# Nanobody substitutions against a putative uroporphyrin-III c-methyltransferase

The target, a putative uroporphyrin-III c-methyltransferase from Lactobacillales: MTKIKLVRIYEHEQPAGYRILVDRLWPRGKSKKDANLDEWVKEIGPSTELRKWFNHDDTKYPEFRQKYIAELEHNPVTVSFVTRVKDELAKQDVLFLYGAKNKEHNQAVVLKEYVEQRL

The starting nanobody: QVQLQESGGGLVQAGGSLRLSCAASGSTSNIVVMGWYRQAPGKEREFVAAILSDGNTDYADSVKGRFTISRDNAKNTVYLQMNSLKPEDTAVYYCAVVDYVTGPKAYWGQGTQVTVSS

The predicted pose of the binder on its target:
């Protein structure tokens, strides 16, 4: 059974799968060759305003989650992104790549939950 | 590049109906989603309805049962049939389409005003 996996792009070990970077900004210090992406879908990431408001503050994570879900619901690319992930899961694992240091409280966690509810 | 032209807005009494149209032109072969969004004065733009290239549809809860999205693939045109209109539906309605070539890219129309009087 294929799965959506969250993978920090800076991890030494990178599992096999369809590699989608879901950050709006390019990860510092990574070349395109080293990143080895299948897609960069920056438009699915949280808005610049929301990212600056959150500023990696874990105490804001519950409100960040609600705000990011609202952005996803009103973002025209969301439906096509979910469809793309669904299609790719028929073939292989899909990796949501992200740069944030906190592996538990970041936007990719929210996005995975959101997409899984719509598969 | 995709260009969008909306039409069909106007003034209507509560309980009435309007039909919006949005024609896409230009590089349209990779359009995977067509949809409608709306923005009321002083509010953020919100999702209304979308139709995928396979015919599947999605609606905001506030419009389910009252609005119907459809498309004419030969004309690259999406329609929004709006029935049982309420004053709360008053907004500028925007067509949006998404093409998916090297990633998703959204294109927006200019908007058409819908005003529902009580």
């Amino acid at each position: 059974m294929t799965k959506i996996k969250l993978v920090r792009i800076y991890e030494h070990e990178q599992p096999a799968g369809y590699r989608i970077l879901v950050d709006r900004l390019w990860p510092r210090g990574k070349s395109k060759k080293d990143a080895n992406l299948d897609e960069w879908v920056k438009e699915i990431g949280p808005s610049t305003e929301l990212r600056k408001w959150f500023n990696h503050d874990d105490t804001k994570y519950p409100e960040f989650r609600q705000k990011y879900i609202a952005e996803l619901e009103h973002n025209p690319v969301t439906v096509s992104f979910v469809t793309r992930v669904k299609d790719e899961l028929a073939k292989q694992d899909v990796l949501f790549l992200y740069g944030a240091k906190n592996k538990e409280h970041n936007q990719a966690v929210v996005l995975k939950e959101y997409v899984e509810q719509r598969l | 590049q995709v260009q969008l032209q909306e039409s069909g807005g106007g003034l209507v009494q509560a309980g009435g109906s309007l039909r919006l149209s949005c024609a896409a032109s230009g590089s349209t072969s990779n359009i995977v989603v067509m949809g409608w969004y709306r923005q009321a004065p002083g509010k953020e733009r919100e999702f209304v309805a979308a139709i995928l290239s396979d015919g599947n549809t999605d609606y905001a809860d506030s419009v389910k049962g009252r609005f119907t999205i459809s498309r004419d693939n030969a004309k690259n045109t999406v329609y929004l049939q709006m029935n049982s209109l309420k004053p709360e539906d008053t907004a500028v309605y925007y067509c949006a389409v998404v093409d998916y070539v090297t990633g998703p890219k959204a294109y927006w129309g200019q908007g058409t005003q819908v005003t529902v009087s009580s």

The site comprised a largely helical stretch of the target from Glu73 to Arg84 and a neighbouring segment from Asp38 to Glu43. The nanobody's framework residues Tyr37, Phe47 and Trp108 lay against target His74 or Pro76, while its Val33 and Leu52 met Val79. CDR3 covered Pro76, Val77 and Val41 and reached Glu39. Numbering runs sequentially along each chain and follows no antibody scheme.

All structures and binding effects here are computed predictions, not experimental measurements.

## Step 1

Changing aspartate 58 to glycine and tyrosine 100 to tryptophan improved predicted binding. In CDR3, Trp100 kept the tyrosine's hydrogen bond to target Glu39 and its packing against Ser80 and Arg84, while the larger ring also reached Val41 and Phe81. Binder Pro104 gained contact with Glu43, although Phe47 lost its backbone hydrogen bond to His74 and Val33 loosened from Val79. Position 58, in CDR2, made no lasting contact, but either substitution could have contributed. This variant became the parent sequence.

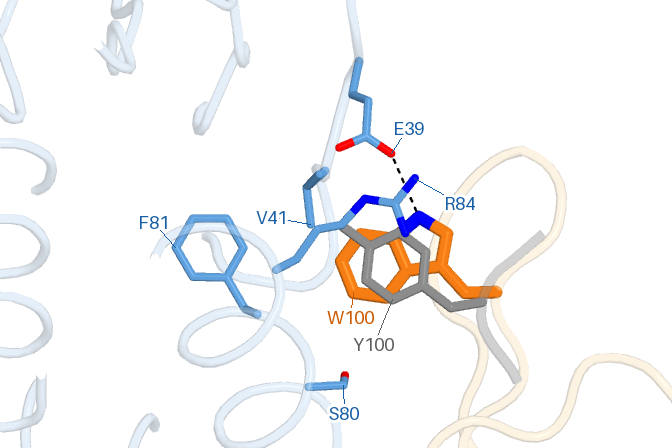
Tyrosine 100 to tryptophan, with the old side chain gray, the new one orange and target Glu39, Val41, Ser80, Phe81 and Arg84 blue. Here and below, any dashes link polar atoms that lie close in one sampled model; the discussion ignores those that don't recur across predictions.

## Step 2

Aspartate 99 to glutamate was predicted to be advantageous and was carried forward. This lengthened a CDR3 side chain while preserving its charge. Neither residue engaged the target consistently, so the contacts did not explain the gain.

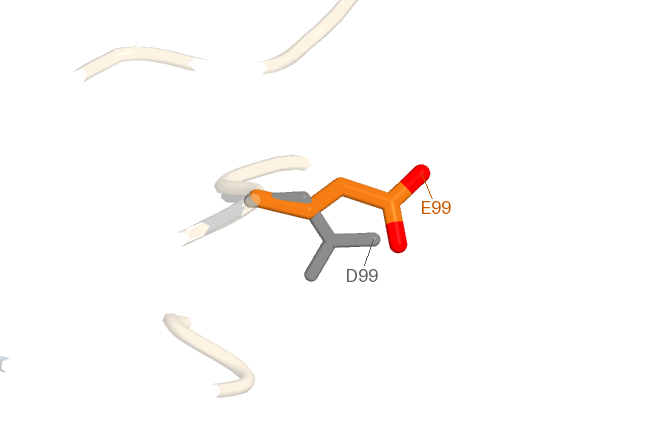
Aspartate 99 to glutamate, with no target residue near enough to draw.

## Step 3

With leucine 52 to tyrosine, predicted binding was much weaker, and the parent sequence stayed. The CDR2 ring still packed against target Val79 and extended to Thr83. Elsewhere, binder Glu44 met His74 and Val98 met Ser80. The bulkier side chain may have shifted the nanobody unfavorably in this background, despite the added contacts.

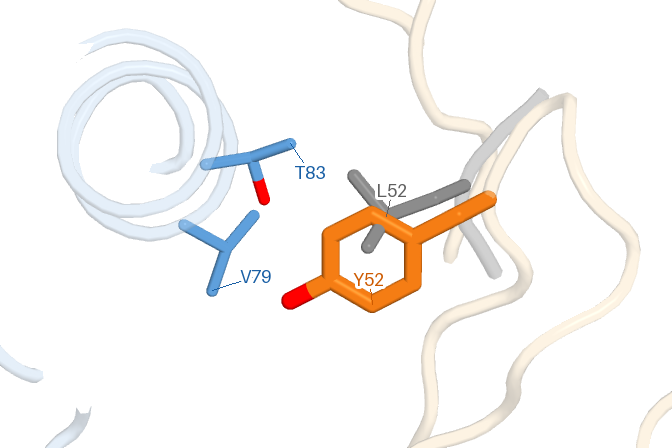
Leucine 52 to tyrosine beside target Val79 and Thr83.

## Step 4

Asparagine 30 to serine, leucine 52 to tyrosine and alanine 106 to valine together reduced predicted binding and were dropped. Position 30, in CDR1, remained out of contact. Tyr52 and Val106 met target Val79 and Pro76 respectively, as their smaller predecessors had, so the extra bulk found no new partner.

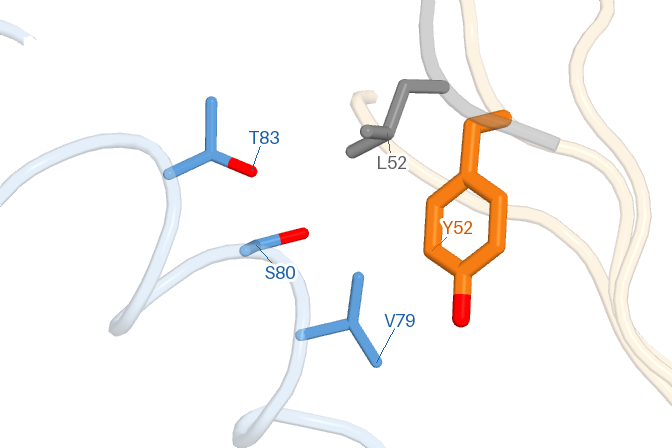
Leucine 52 to tyrosine near target Val79, Ser80 and Thr83.

## Step 5

A variant with valine 32 to arginine, valine 33 to methionine and leucine 52 to tyrosine was predicted to bind far worse and was discarded. In CDR1, Arg32 only grazed target Ser80, like the valine before it, while Met33 settled against Pro76, which Val33 had merely brushed. Tyr52 stayed on Val79. Tyrosine alone had already produced a large loss, leaving the CDR1 effects uncertain.

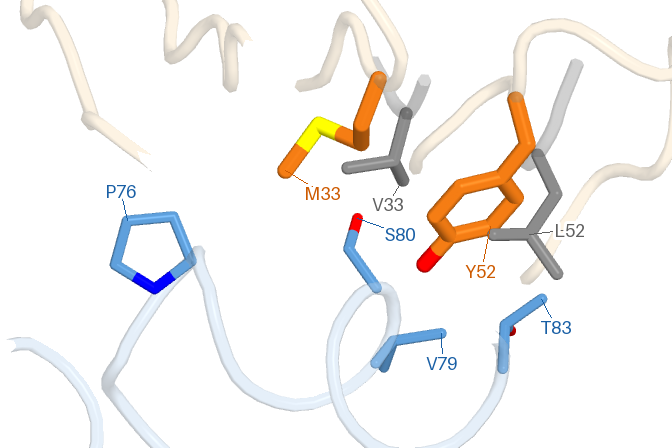
Leucine 52 to tyrosine and valine 33 to methionine near target Pro76, Val79, Ser80 and Thr83.

## Step 6

Valine 33 to asparagine, valine 98 to glutamine and tryptophan 100 to leucine were predicted to destabilize the complex severely, and were rejected. No reliable binding orientation emerged. Glutamine put a polar group where Val98 had covered nonpolar target Pro76 and Val77, and leucine lacked a side-chain donor for Glu39. Either could have mattered, as could Asn33.

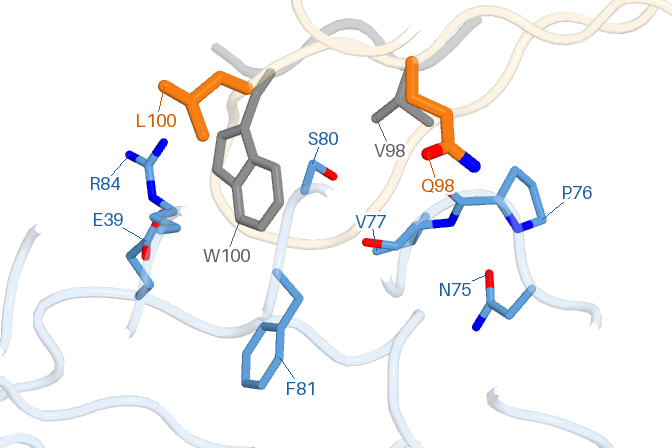
Tryptophan 100 to leucine and valine 98 to glutamine, overlaid on the earlier pose near target Glu39, Pro76, Val77 and Arg84.

## Step 7

Tryptophan 100 to phenylalanine was predicted to be highly damaging and was not kept. The nanobody could no longer be placed with confidence. Phenylalanine is aromatic but lacks both tryptophan's ring NH and tyrosine's hydroxyl, suggesting that this position needed a hydrogen bond to target Glu39 as well as ring packing.

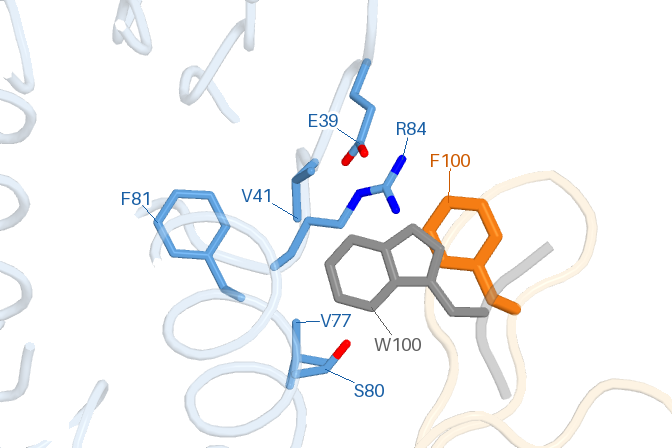
Tryptophan 100 to phenylalanine among target Glu39, Val41, Ser80, Phe81 and Arg84.

## Step 8

After leucine 52 to histidine, valine 98 to tyrosine and tryptophan 100 to tyrosine, predicted binding was greatly reduced, so the parent sequence stood. The docking was uncertain. Since Tyr100 had fitted in the starting design, likelier causes were crowding by Tyr98 at target Pro76 and Val77, or the more polar His52 at Val79.

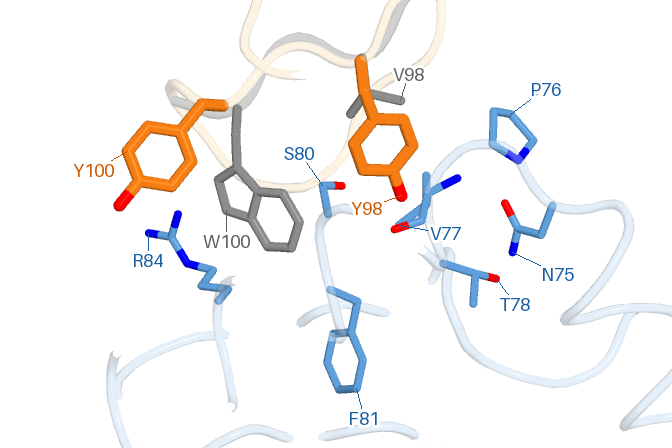
Tryptophan 100 to tyrosine and valine 98 to tyrosine, overlaid on the earlier pose near target Pro76, Val77, Ser80 and Arg84.

## Step 9

Valine 33 to serine with aspartate 54 to serine left predicted binding essentially unchanged, and the pair was not adopted. Ser33 replaced glancing contacts with a hydrogen bond to target Ser80, and binder Ala96 came against Pro76. Position 54, in CDR2, stayed clear of the target. A small polar residue therefore appeared tolerable at position 33.

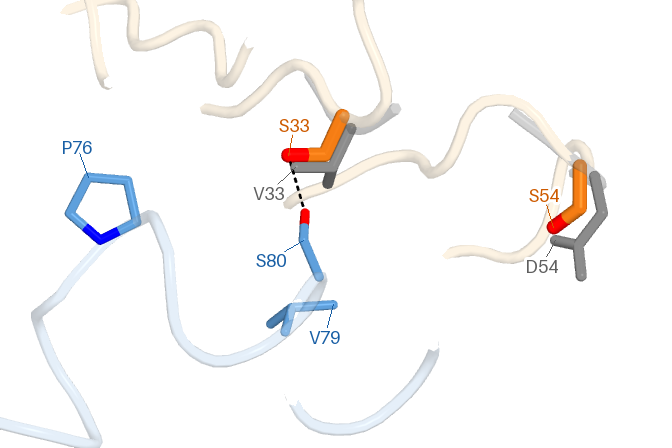
Valine 33 to serine and aspartate 54 to serine, with target Pro76, Val79 and Ser80.

## Step 10

Combining leucine 52 to asparagine, valine 98 to isoleucine and threonine 102 to serine made predicted binding far weaker, and the variant was set aside. Asn52 left target Val79 and only skimmed Thr83, while Ser102 lost threonine's faint contact with Glu39. Ile98 held Pro76 and Val77 and, along with binder Val33, gained Ser80. Losing the nonpolar cover on Val79 was a plausible cause, though it was not isolated.

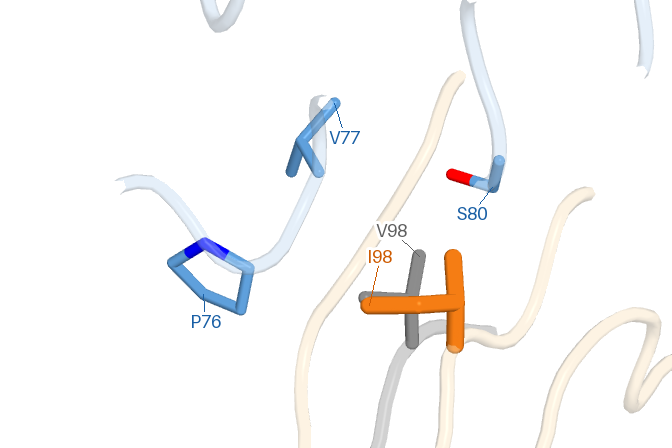
Valine 98 to isoleucine against target Pro76, Val77 and Ser80.

## Step 11

Tryptophan 100 to arginine, proline 104 to asparagine and alanine 106 to valine sharply reduced predicted binding and were not retained. No dependable pose remained. Arginine could in principle pair with target Glu39, but it lacks an aromatic ring and would approach the like-charged Arg84. Asparagine also removed the rigid proline that had rested on Val41, Glu43 and Val77.

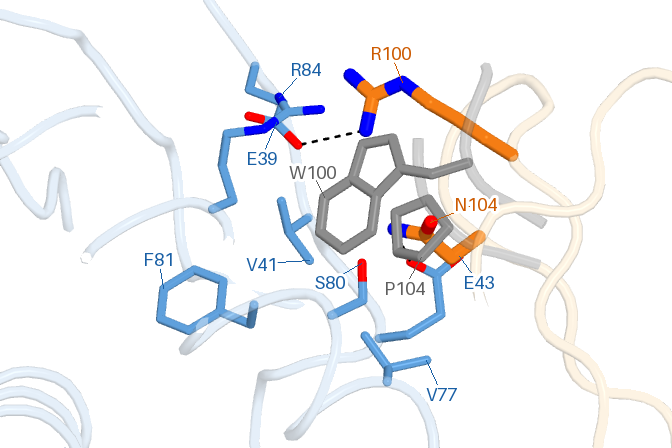
Tryptophan 100 to arginine and proline 104 to asparagine near target Glu39, Val41, Glu43, Val77 and Arg84.

## Step 12

The pairing of asparagine 30 to serine and leucine 52 to tyrosine was predicted to bind much worse and was dropped. Ser30 made no stable contact, and Tyr52 again lay on target Val79. Step 4 differed only by Val106 and lost less, hinting that valine against Pro76 had partly compensated.

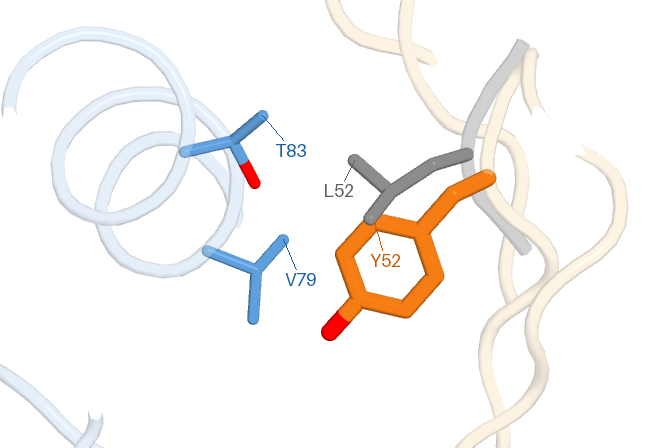
Leucine 52 to tyrosine with target Val79 and Thr83.

## Step 13

Tryptophan 100 to methionine plus proline 104 to valine was predicted to be very damaging, leaving the parent sequence in place. The complex had no well-defined arrangement. Both replacements were hydrophobic, but methionine offered no side-chain donor to target Glu39, and valine would constrain CDR3 less than proline.

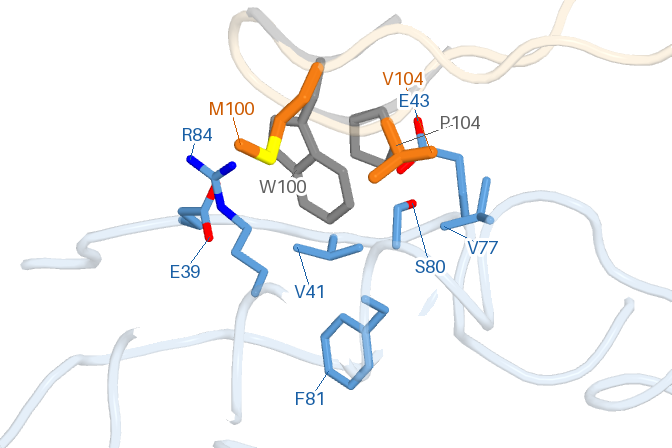
Tryptophan 100 to methionine and proline 104 to valine, overlaid on the earlier pose near target Glu39, Val41, Val77 and Phe81.

## Step 14

With threonine 102 to asparagine and proline 104 to isoleucine, predicted binding fell steeply, and neither was kept. The pose became unreliable even with Trp100 present. Thr102 had hardly touched target Glu39, so suspicion fell mainly on Pro104, whose compact ring probably shaped the loop over Val41 and Val77.

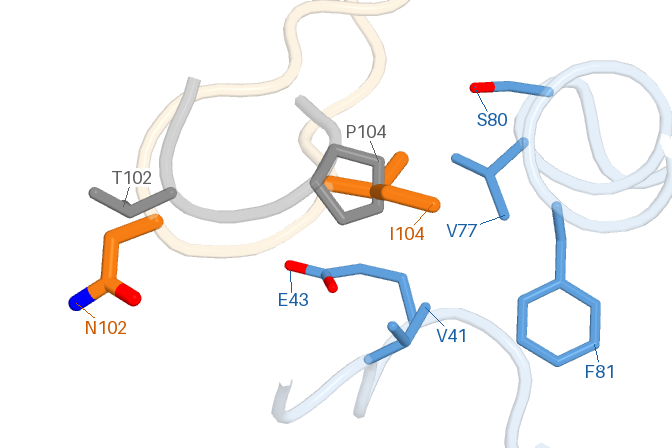
Proline 104 to isoleucine and threonine 102 to asparagine near target Val41, Glu43 and Val77.

## Step 15

Valine 33 to serine, leucine 52 to tyrosine and tryptophan 100 to tyrosine together improved predicted binding, giving a new parent sequence. Ser33 lightly touched target Pro76 and Ser80, and Tyr52 covered Val79. Tyr100 gave up Val41 and Phe81 but held Glu39, Ser80 and Arg84, including the Glu39 hydrogen bond. Binder Pro104 released Glu43, which now formed a backbone hydrogen bond with Ala106, and Ala96 packed against Pro76.

Tyr52 had accompanied losses whenever Trp100 was present. Smaller residues at 33 and 100 may have let the interface accommodate it, but the gain belonged to the combination.

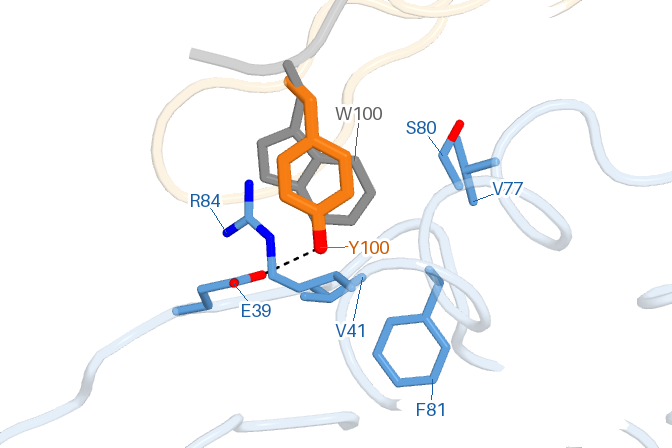
Tryptophan 100 to tyrosine among target Glu39, Val41, Ser80, Phe81 and Arg84.

## Step 16

Serine 33 to tyrosine and valine 98 to phenylalanine were predicted to destabilize the complex greatly, and were rejected. No convincing placement was found. Both introduced large rings where small residues had faced target Pro76, so crowding was a reasonable explanation, consistent with step 8.

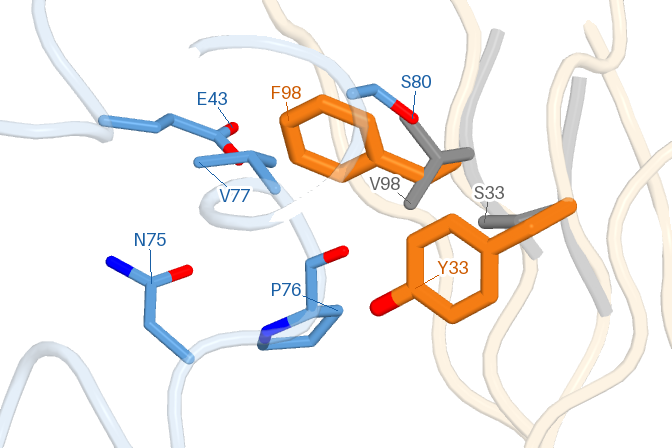
Valine 98 to phenylalanine and serine 33 to tyrosine, overlaid on the earlier pose near target Pro76, Val77 and Ser80.

## Step 17

A variant carrying serine 33 to alanine, alanine 96 to tryptophan and alanine 106 to histidine was predicted to bind far worse and was discarded. Its orientation was unresolved. Both original CDR3 alanines had sat against target Pro76, where rings probably would not fit, and displacing residue 106 could also have broken its backbone hydrogen bond to Glu43.

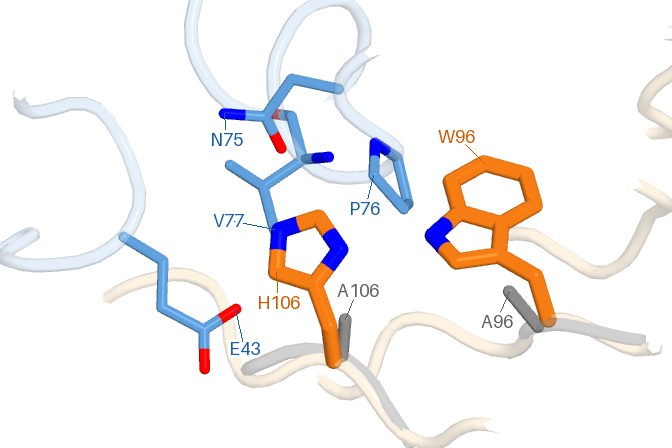
Alanine 106 to histidine and alanine 96 to tryptophan, overlaid on the earlier pose near target Glu43, Asn75, Pro76 and Val77.

## The final design and the target's preferences

The best design came from step 15: QVQLQESGGGLVQAGGSLRLSCAASGSTSNIVSMGWYRQAPGKEREFVAAIYSDGNTGYADSVKGRFTISRDNAKNTVYLQMNSLKPEDTAVYYCAVVEYVTGPKAYWGQGTQVTVSS

It differed from the start by Ser33, Tyr52, Gly58 and Glu99. Its predicted binding was much stronger, and its interface was modelled with confidence.

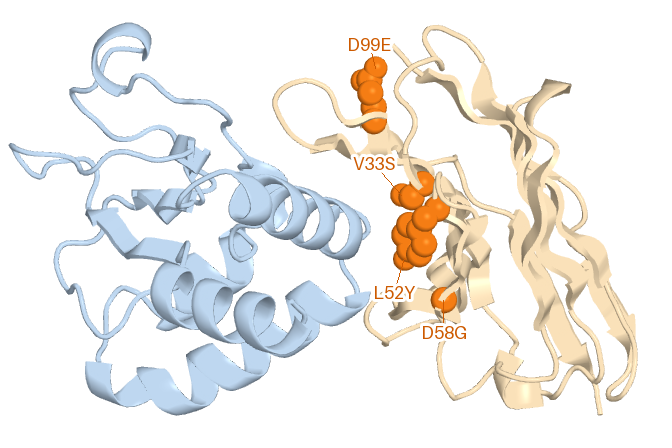
The final complex, with the target pale blue, the binder pale orange and side chains differing from the start as orange spheres.

The predictions favored close packing around target Pro76, using binder Ala96, Val98 and Ala106 alongside framework Tyr37 and Trp108. Binder Glu46 and Phe47 rested against target His74, and backbone hydrogen bonds linked Phe47 to His74 and Ala106 to Glu43.

Position 100 favored an aromatic hydrogen-bond donor, tyrosine or tryptophan, to engage target Glu39 while lying against Ser80 and Arg84. Proline was preferred at 104, over Val41 and Val77. Target Val79 suited leucine at 52, or tyrosine when accompanied by Ser33 and Tyr100.

The predictions argued against phenylalanine at 100 and against Tyr52 combined with Trp100. They also disfavored rings at 33, 96, 98 and 106, asparagine or histidine at 52, and replacing Pro104, although these were seen only alongside other substitutions.